The starting design is a 117-residue nanobody (VHH) directed at a DUF6922 domain-containing protein from Bacteroidota.

Target: MHKGSHFIRSINPHLFWDVDISRLDAFRSRRLVIERVFSLGNTDEIRRVLKFYGKEEIIHILTNLNYLDKKTLNFAATLLHVPKEKFKCTIRKQSTPPHWDY

Starting design: QVQLAESGGGLVQPGGSLRLSCSASGGISSPFEMGWYRQAPGKQRELVASIGWANDKFTNYADSVKGRFTISRDNVEKRVYLEMNNLKPEDTAVYYCNALEDETDYWGQGTQVTVSS

Backbone model:
């Protein structure tokens, strides 16, 4: 049994509507799991993700995504105590102006 | 453009050792992980080993290489290594360096490893 099988089963499967959750691997799928839980998960799921992956790995993944919606970016930056300027998604192409819907 | 360059392949006798190296250039700065895959003639490409870029606890090995192969990284030089010991004929394959950045996999050109008596 992989170390992460128990962890994956502890997360609400509705967060992963577009994939076969039985094929998720906690290590190889961590980009998807971390991003999805930070975007759509509840407080308990976020706490579980932080405990399982650790703050350092979560910061590394989230700051190096090409895209992260503004609400999730603001939440992650605040929760993890990381300046928004460190998030790669804030440095997207200059030919695509930012959209301020908030 | 991201470029991955492998080196260190070659011909070796069973029981021998090789060290593969892969360097990344061309704009990749903080991948999520790097690793090695291999493909033997007539077979599917398979994971050999991968290592997380920020945290070593995300290291994976294929069952067939556990205890014989060791993956490591040098974040400053943007290199990943594969130490291959006690090589067997079934390890014969083209070995490809891989880097994952966000959702994009980057691949090297491959290096041939041949284990033959």
């Amino acid at each position: 049994m992989h170390k992460g099988s128990h962890f994956i089963r502890s997360i609400n499967p509705h967060l992963f509507w577009d994939v076969d959750i039985s094929r998720l691997d906690a290590f190889r799928s961590r980009r998807l799991v971390i991003e999805r839980v930070f975007s759509l998960g509840n407080t308990d799921e976020i706490r579980r993700v932080l405990k399982f992956y650790g703050k350092e790995e979560i910061i590394h993944i989230l700051t190096n995504l090409n895209y992260l919606d503004k609400k999730t970016l603001n939440f992650a930056a605040t929760l993890l105590h990381v300046p928004k300027e460190k998030f790669k998604c804030t440095i997207r192409k200059q030919s695509t102006p930012p959209h301020w819907d908030y | 453009q991201v470029q991955l360059a492998e080196s260190g392949g070659g011909l070796v006798q069973p029981g021998g050792s090789l060290r593969l190296s892969c360097s990344a250039s061309g704009g990749i700065s903080s991948p999520f992980e790097m690793g090695w895959y291999r493909q033997a003639p007539g077979k599917q490409r398979e994971l050999v080993a991968s290592i997380g870029w920020a945290n070593d606890k995300f290291t994976n090995y294929a069952d067939s290489v556990k205890g014989r192969f060791t993956i490591s990284r040098d974040n400053v030089e943007k290199r990943v290594y594969l130490e291959m010991n006690n090589l067997k004929p079934e390890d014969t394959a083209v070995y490809y360096c891989n880097a994952l950045e966000d959702e994009t996999d980057y691949w090297g050109q491959g290096t041939q490893v041949t284990v033959s008596s």

Numbering is sequential along each chain and follows no antibody scheme. All structures and binding outcomes are model predictions, and experiments might disagree.

The binder sits against a largely helical surface. In CDR1, its F32 rests against target R31, I61, N64 and L65, while its E33 forms a salt bridge with target R30. In CDR2, A54 touches target H60, and F58 lies against target F27, R30, Y53 and E57. The acidic CDR3 pairs with target R31 and K88. Each round is built on and compared with the reference, the best design so far.

## Round 1: A54Y/F58Y

Carrying A54Y/F58Y, the binder is predicted to attach far less firmly. No reliable bound structure emerges. Tyrosine adds bulk beside target H60 and a hydroxyl to the ring that meets target F27 and Y53. Either could crowd the interface, but their effects cannot be separated.

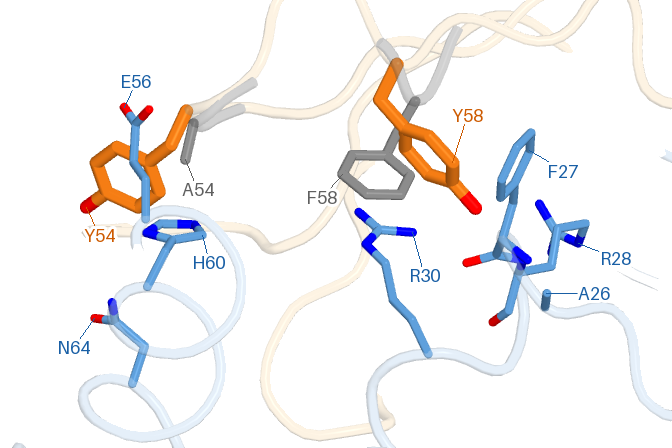
A54Y/F58Y overlaid on the reference pose, with old side chains gray, new ones orange and target residues, including F27, R30 and H60, blue. Only one of the repeated predictions is pictured each time, with dashes for its possible hydrogen bonds; the description keeps to bonds found in a majority of the models.

## Round 2: F32P

F32P is predicted to disfavor complex formation strongly, and the binder's placement becomes uncertain. Besides packing its ring, binder F32 makes a backbone hydrogen bond to target R30. Proline removes the ring and constrains the backbone, so it may disturb both interactions.

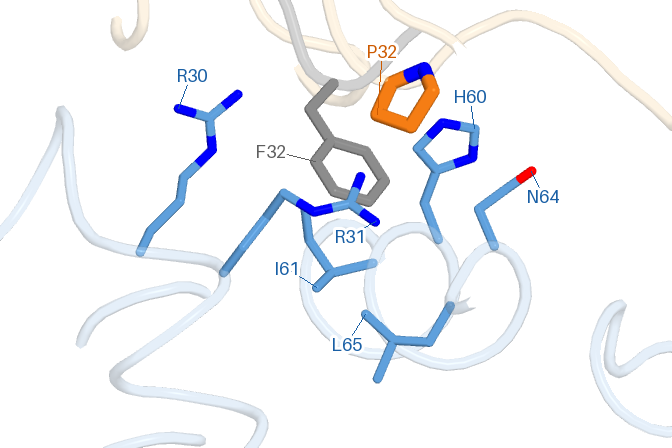
F32P beside target R30, R31, I61, N64 and L65.

## Round 3: K57L

Scoring of K57L places its predicted binding far below the reference. Binder K57 hydrogen-bonds to the backbone of target F52 and Y53. Leucine's side chain cannot donate such bonds, which may explain why the variant finds no dependable position.

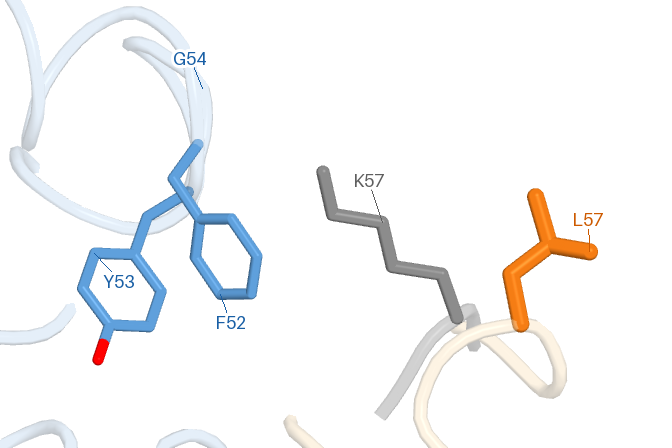
K57L overlaid on the reference pose near target F52, Y53 and G54.

## Round 4: F32D/E101D

After F32D/E101D, the binder is expected to bind much more loosely, with no clear docking geometry. A charge replaces the ring facing target I61 and L65, and the acid paired with target K88 shortens. Burying a charge is plausibly costly, though neither substitution is isolated.

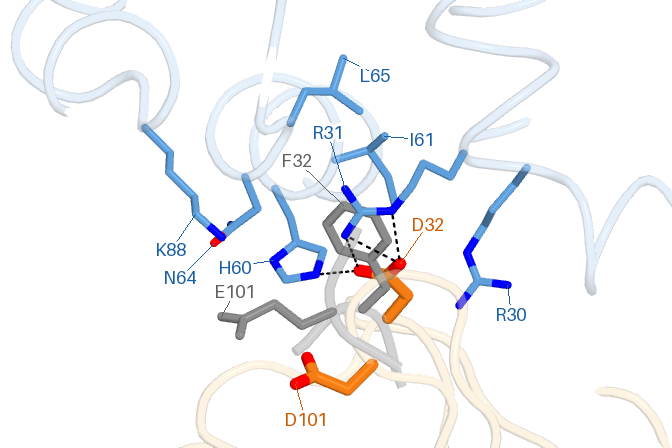
F32D/E101D with target R31, I61, L65 and K88.

## Round 5: F58L/E103Q

Given F58L/E103Q, the variant is expected to surpass the reference in binding, and both substitutions carry forward. Binder L58 keeps the packing against target F27, Y53 and E57, exchanging R30 for F52. Binder Q103 gives up the salt bridge to target R31 but still rests against it, and hydrogen-bonds to the backbone of target H99.

Elsewhere, binder E33 gains packing with target R30 and binder A54 gains contacts with target E56 and E57, while binder D102 loses packing with target L65 and N66. The smaller leucine may let CDR2 settle closer, but the credit belongs to the pair.

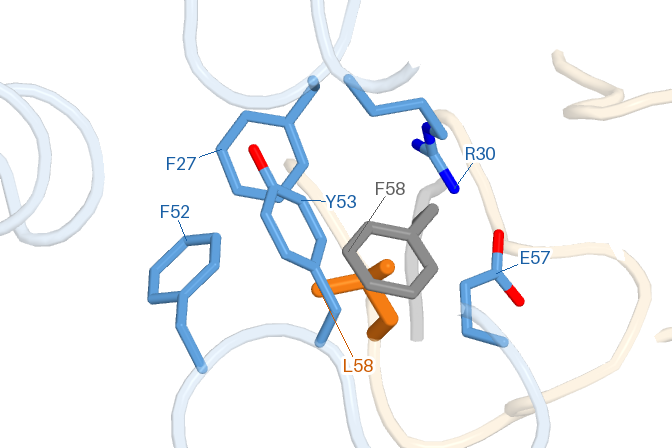
F58L among target F27, R30, F52, Y53 and E57.

## Round 6: F32N

Carrying F32N, the binder is predicted to attach less firmly. Of phenylalanine's contacts, asparagine keeps only target I61, and binder P31 and A54 lose their contacts with target H60. A small polar side chain apparently underfills the site and unsettles its neighbors.

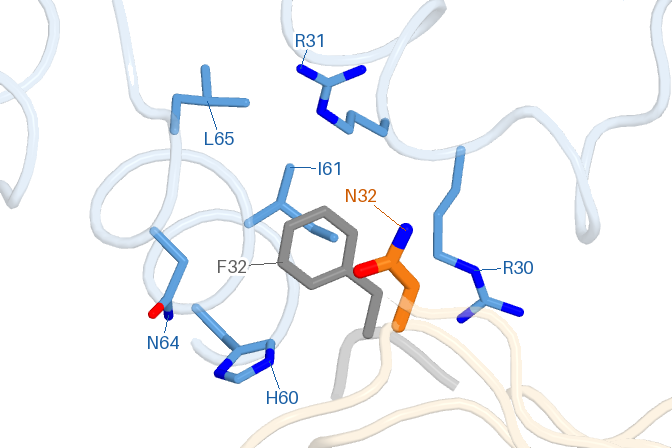
F32N with target R31, H60, I61 and N64.

## Round 7: E33D/D102W

E33D/D102W is predicted to disfavor complex formation heavily, leaving no trustworthy pose. In the reference, binder E33 forms salt bridges with target R28 and R30, while binder D102 pairs with target R31 and hydrogen-bonds to target N66. Shortening one acid and removing the other probably weakens the match to these arginines.

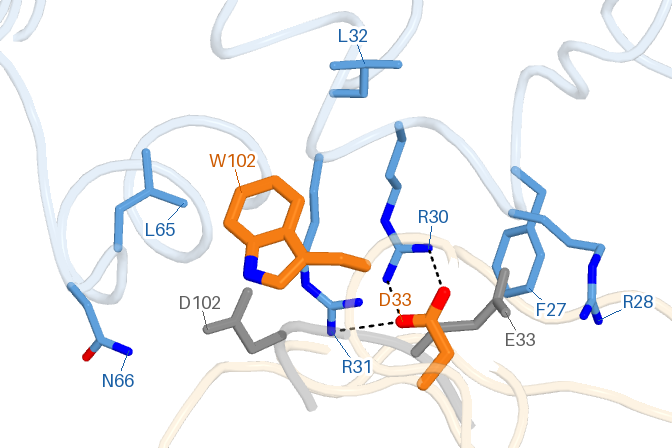
E33D/D102W near target R28, R30, R31 and N66.

## Round 8: A54H/D105E

Scoring of A54H/D105E puts its modelled binding far below the reference, and the bound arrangement is unresolved. Binder A54 fits against target E56, E57 and H60, where histidine may be too large. Lengthening binder D105 could also misalign its salt bridge to target R28, so the cause remains open.

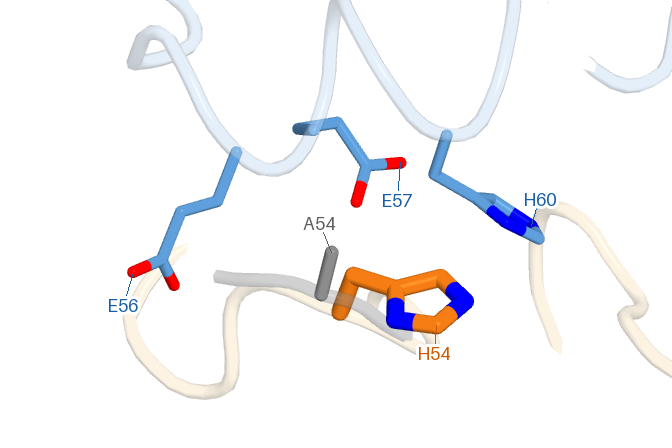
A54H against target E56, E57 and H60.

## Round 9: G52K

After G52K, the binder is predicted to bind far more loosely and cannot be placed with confidence. Binder G52 only grazes target R30 and E57. Lysine could in principle pair with that glutamate, but it probably lacks room and brings positive charge near the arginine.

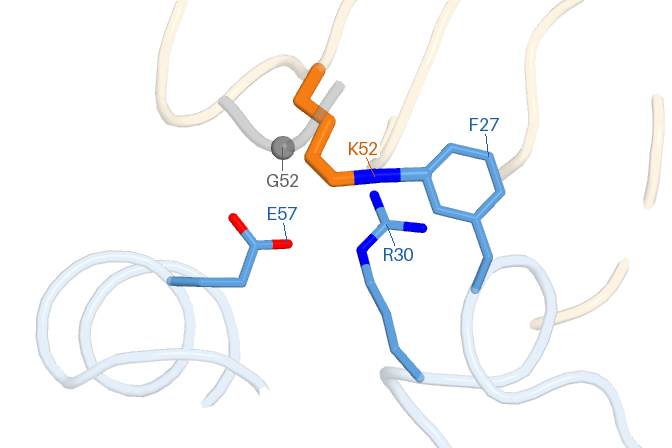
G52K near target F27, R30 and E57.

## Round 10: L100P

Given L100P, the variant is expected to fall short of the reference in binding. Binder L100 leans on target R28, whereas proline makes no lasting contact. Salt bridges from binder E33 to target R28 and from binder D102 to target R31 also disappear. Proline may reshape CDR3, at a cost that new packing around target F27 does not repay.

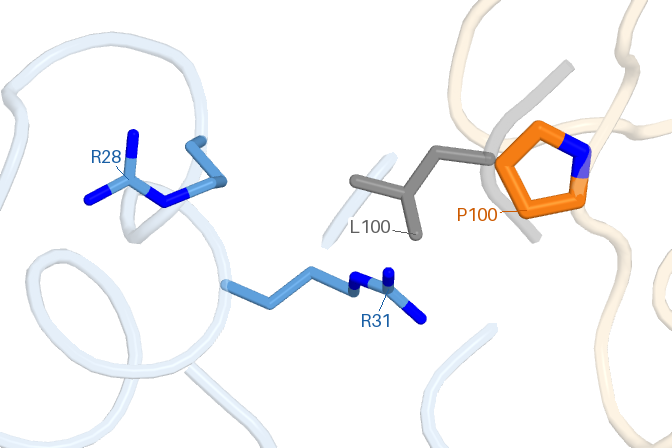
L100P beside target R28 and R31.

## Round 11: E33D

Carrying E33D alone, the binder is predicted to attach much less firmly, with no convincing pose. Aspartate keeps the charge but is one carbon shorter, suggesting that the salt bridges to target R28 and R30 depend on reach. This substitution could account for round 7, leaving the effect of D102W unknown.

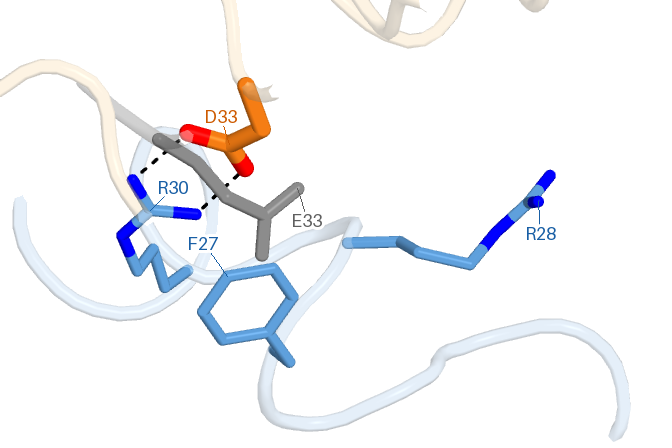
E33D facing target F27, R28 and R30.

## Round 12: F32L

F32L is expected to disfavor complex formation sharply, and no reliable interface is modelled. Leucine is hydrophobic but lacks the broad, flat face that phenylalanine lays against target R31, I61, N64 and L65. Together with the other variants here, this suggests that size and shape matter as well as hydrophobicity.

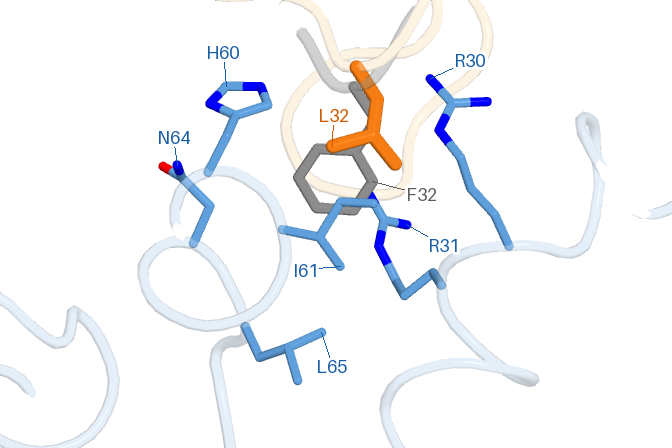
F32L among target R31, I61, N64 and L65.

## Round 13: A54K

Scoring of A54K places its predicted binding far below the reference, with the binder's position uncertain. Target E56 and E57 might seem to invite a positive charge, but alanine already sits close against them and target H60. Crowding is the likely problem, consistent with the paired variants containing tyrosine or histidine here.

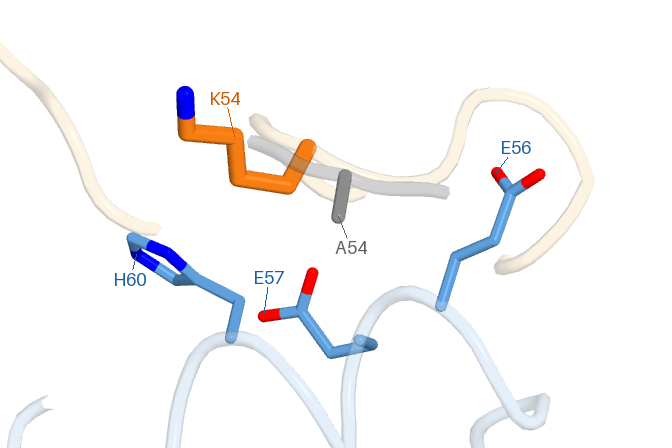
A54K beside target E56, E57 and H60.

## Round 14: N55Y

After N55Y, the binder is predicted to bind much more loosely and has no well-defined pose. Binder N55 hydrogen-bonds to the backbone of target Y53 and meets target E57 through packing and a backbone hydrogen bond. A bulky ring probably cannot reproduce this compact polar fit.

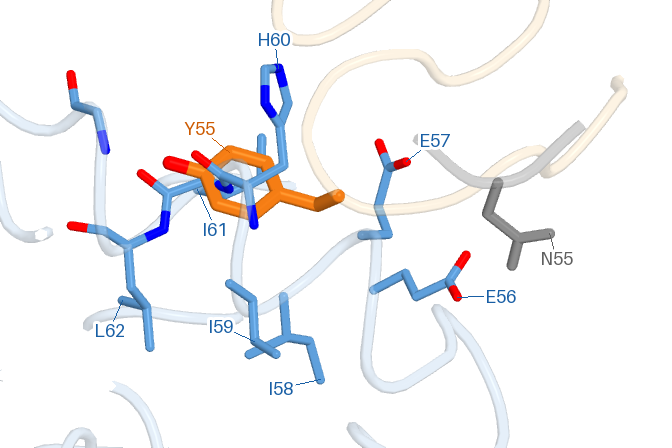
N55Y overlaid on the reference pose near target E56, E57, H60 and I61.

## Round 15: G52A

Given G52A, the variant is expected to surpass the reference in binding, and it becomes the new reference. Alanine only brushes target F27, R30 and E57. However, binder E33 and S50 now pack against target F27, and binder A54 against target E57, while a few contacts lapse, including binder D105's salt bridge to target R28. A methyl may fill a gap too small for lysine or steady CDR2.

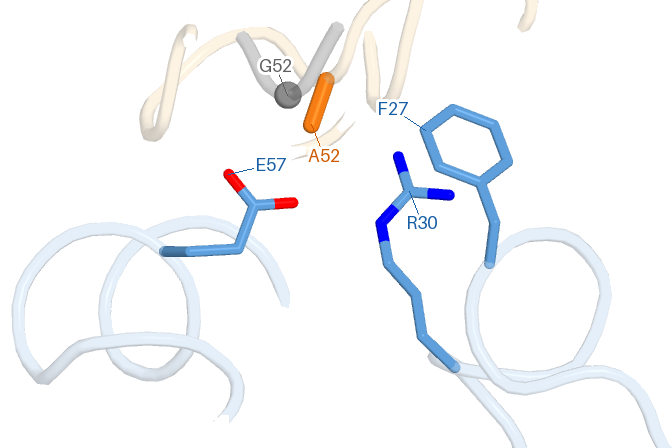
G52A with target F27, R30 and E57.

## Round 16: N55Q

Carrying N55Q, the binder is predicted to attach less firmly. Glutamine still lies against target E57 but loses the hydrogen bonds to target Y53 and E57. The amide is retained, so the extra length probably spoils the geometry.

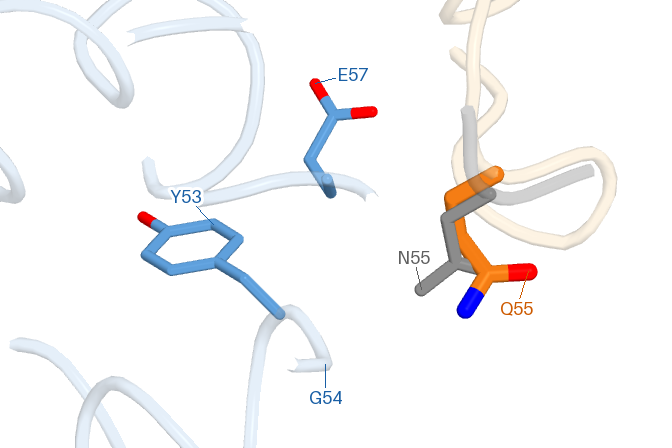
N55Q near target Y53, G54 and E57.

## Round 17: E33R/N55F

E33R/N55F is expected to disfavor complex formation severely, and no credible pose remains. Arginine puts a like charge opposite target R30, while phenylalanine removes the amide that meets the backbone of target Y53. Either change could be enough.

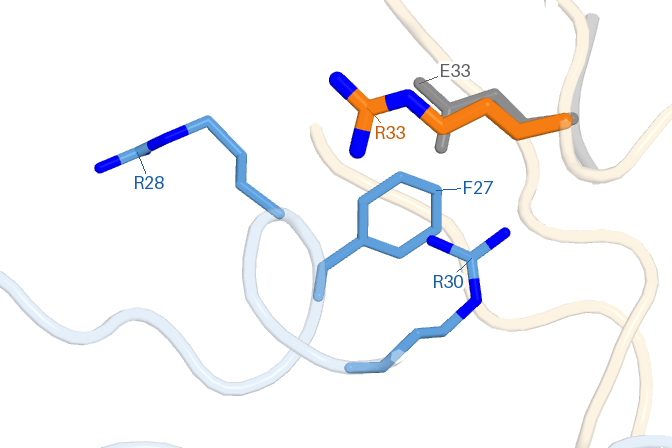
E33R overlaid on the reference pose with target F27, R28 and R30.

## Round 18: E33Y

Scoring of E33Y puts its computed binding far below the reference, without a settled binding mode. Binder E33 touches target F27 and pairs with target R30. Tyrosine forfeits the salt bridge and adds bulk, and any aromatic packing apparently fails to compensate.

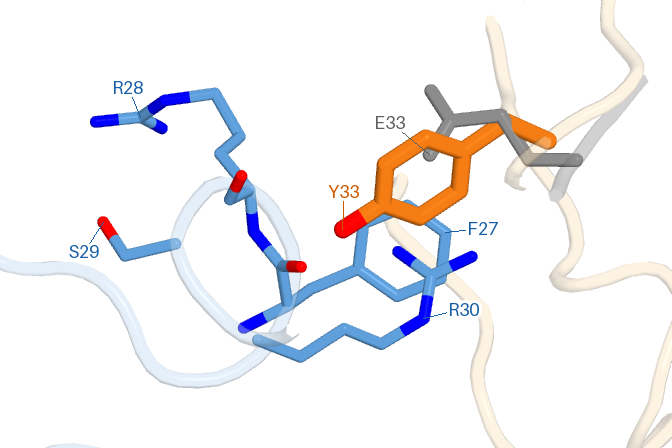
E33Y overlaid on the reference pose beside target F27, R28, S29 and R30.

## Round 19: D56P

After D56P, the binder is predicted to bind more tightly, and the substitution is kept. Neither side chain makes a persistent target contact, and binder D102 loses its hydrogen bond to target N66, so contacts do not explain the gain. Proline might stiffen CDR2 in a useful shape.

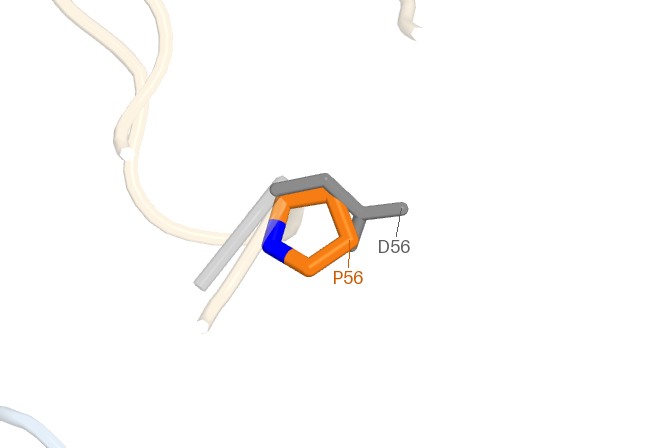
D56P, with no target residue close enough to be drawn.

## What the target wants

The best design carries G52A/D56P/F58L/E103Q. Its predicted binding ranks far above the start, and its interface is modelled with moderate confidence.

Final design: QVQLAESGGGLVQPGGSLRLSCSASGGISSPFEMGWYRQAPGKQRELVASIAWANPKLTNYADSVKGRFTISRDNVEKRVYLEMNNLKPEDTAVYYCNALEDQTDYWGQGTQVTVSS

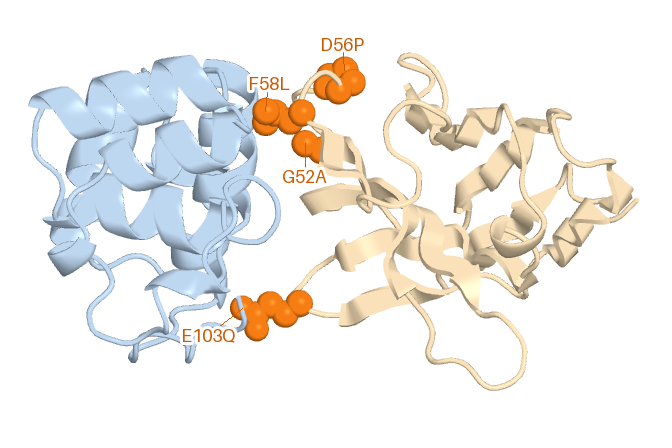
The whole final complex, with the target pale blue, the binder pale orange and side chains that differ from the start as orange spheres.

The predictions favor an interface carried by the binder's CDR1 and CDR2. In CDR1, they call for phenylalanine at 32, against target R31, I61 and N64, and glutamate at 33, with the charge and reach to pair with target R30.

In CDR2, they favor compact side chains: alanine at 52 and 54, asparagine at 55 for hydrogen bonds to target Y53 and E57, and proline at 56. Binder L58 suits the patch around target F27 and Y53, though it is supported only together with binder Q103. Binder K57 and L100 are worth retaining, as each fares better than the one replacement tried. Binder D102 ends up paired with target K88 and R92 but is never varied alone.

The predictions disfavor bulky side chains at binder positions 52, 54 and 55, loss of the ring at 32, shortening or removing the acid at 33, and proline at 100.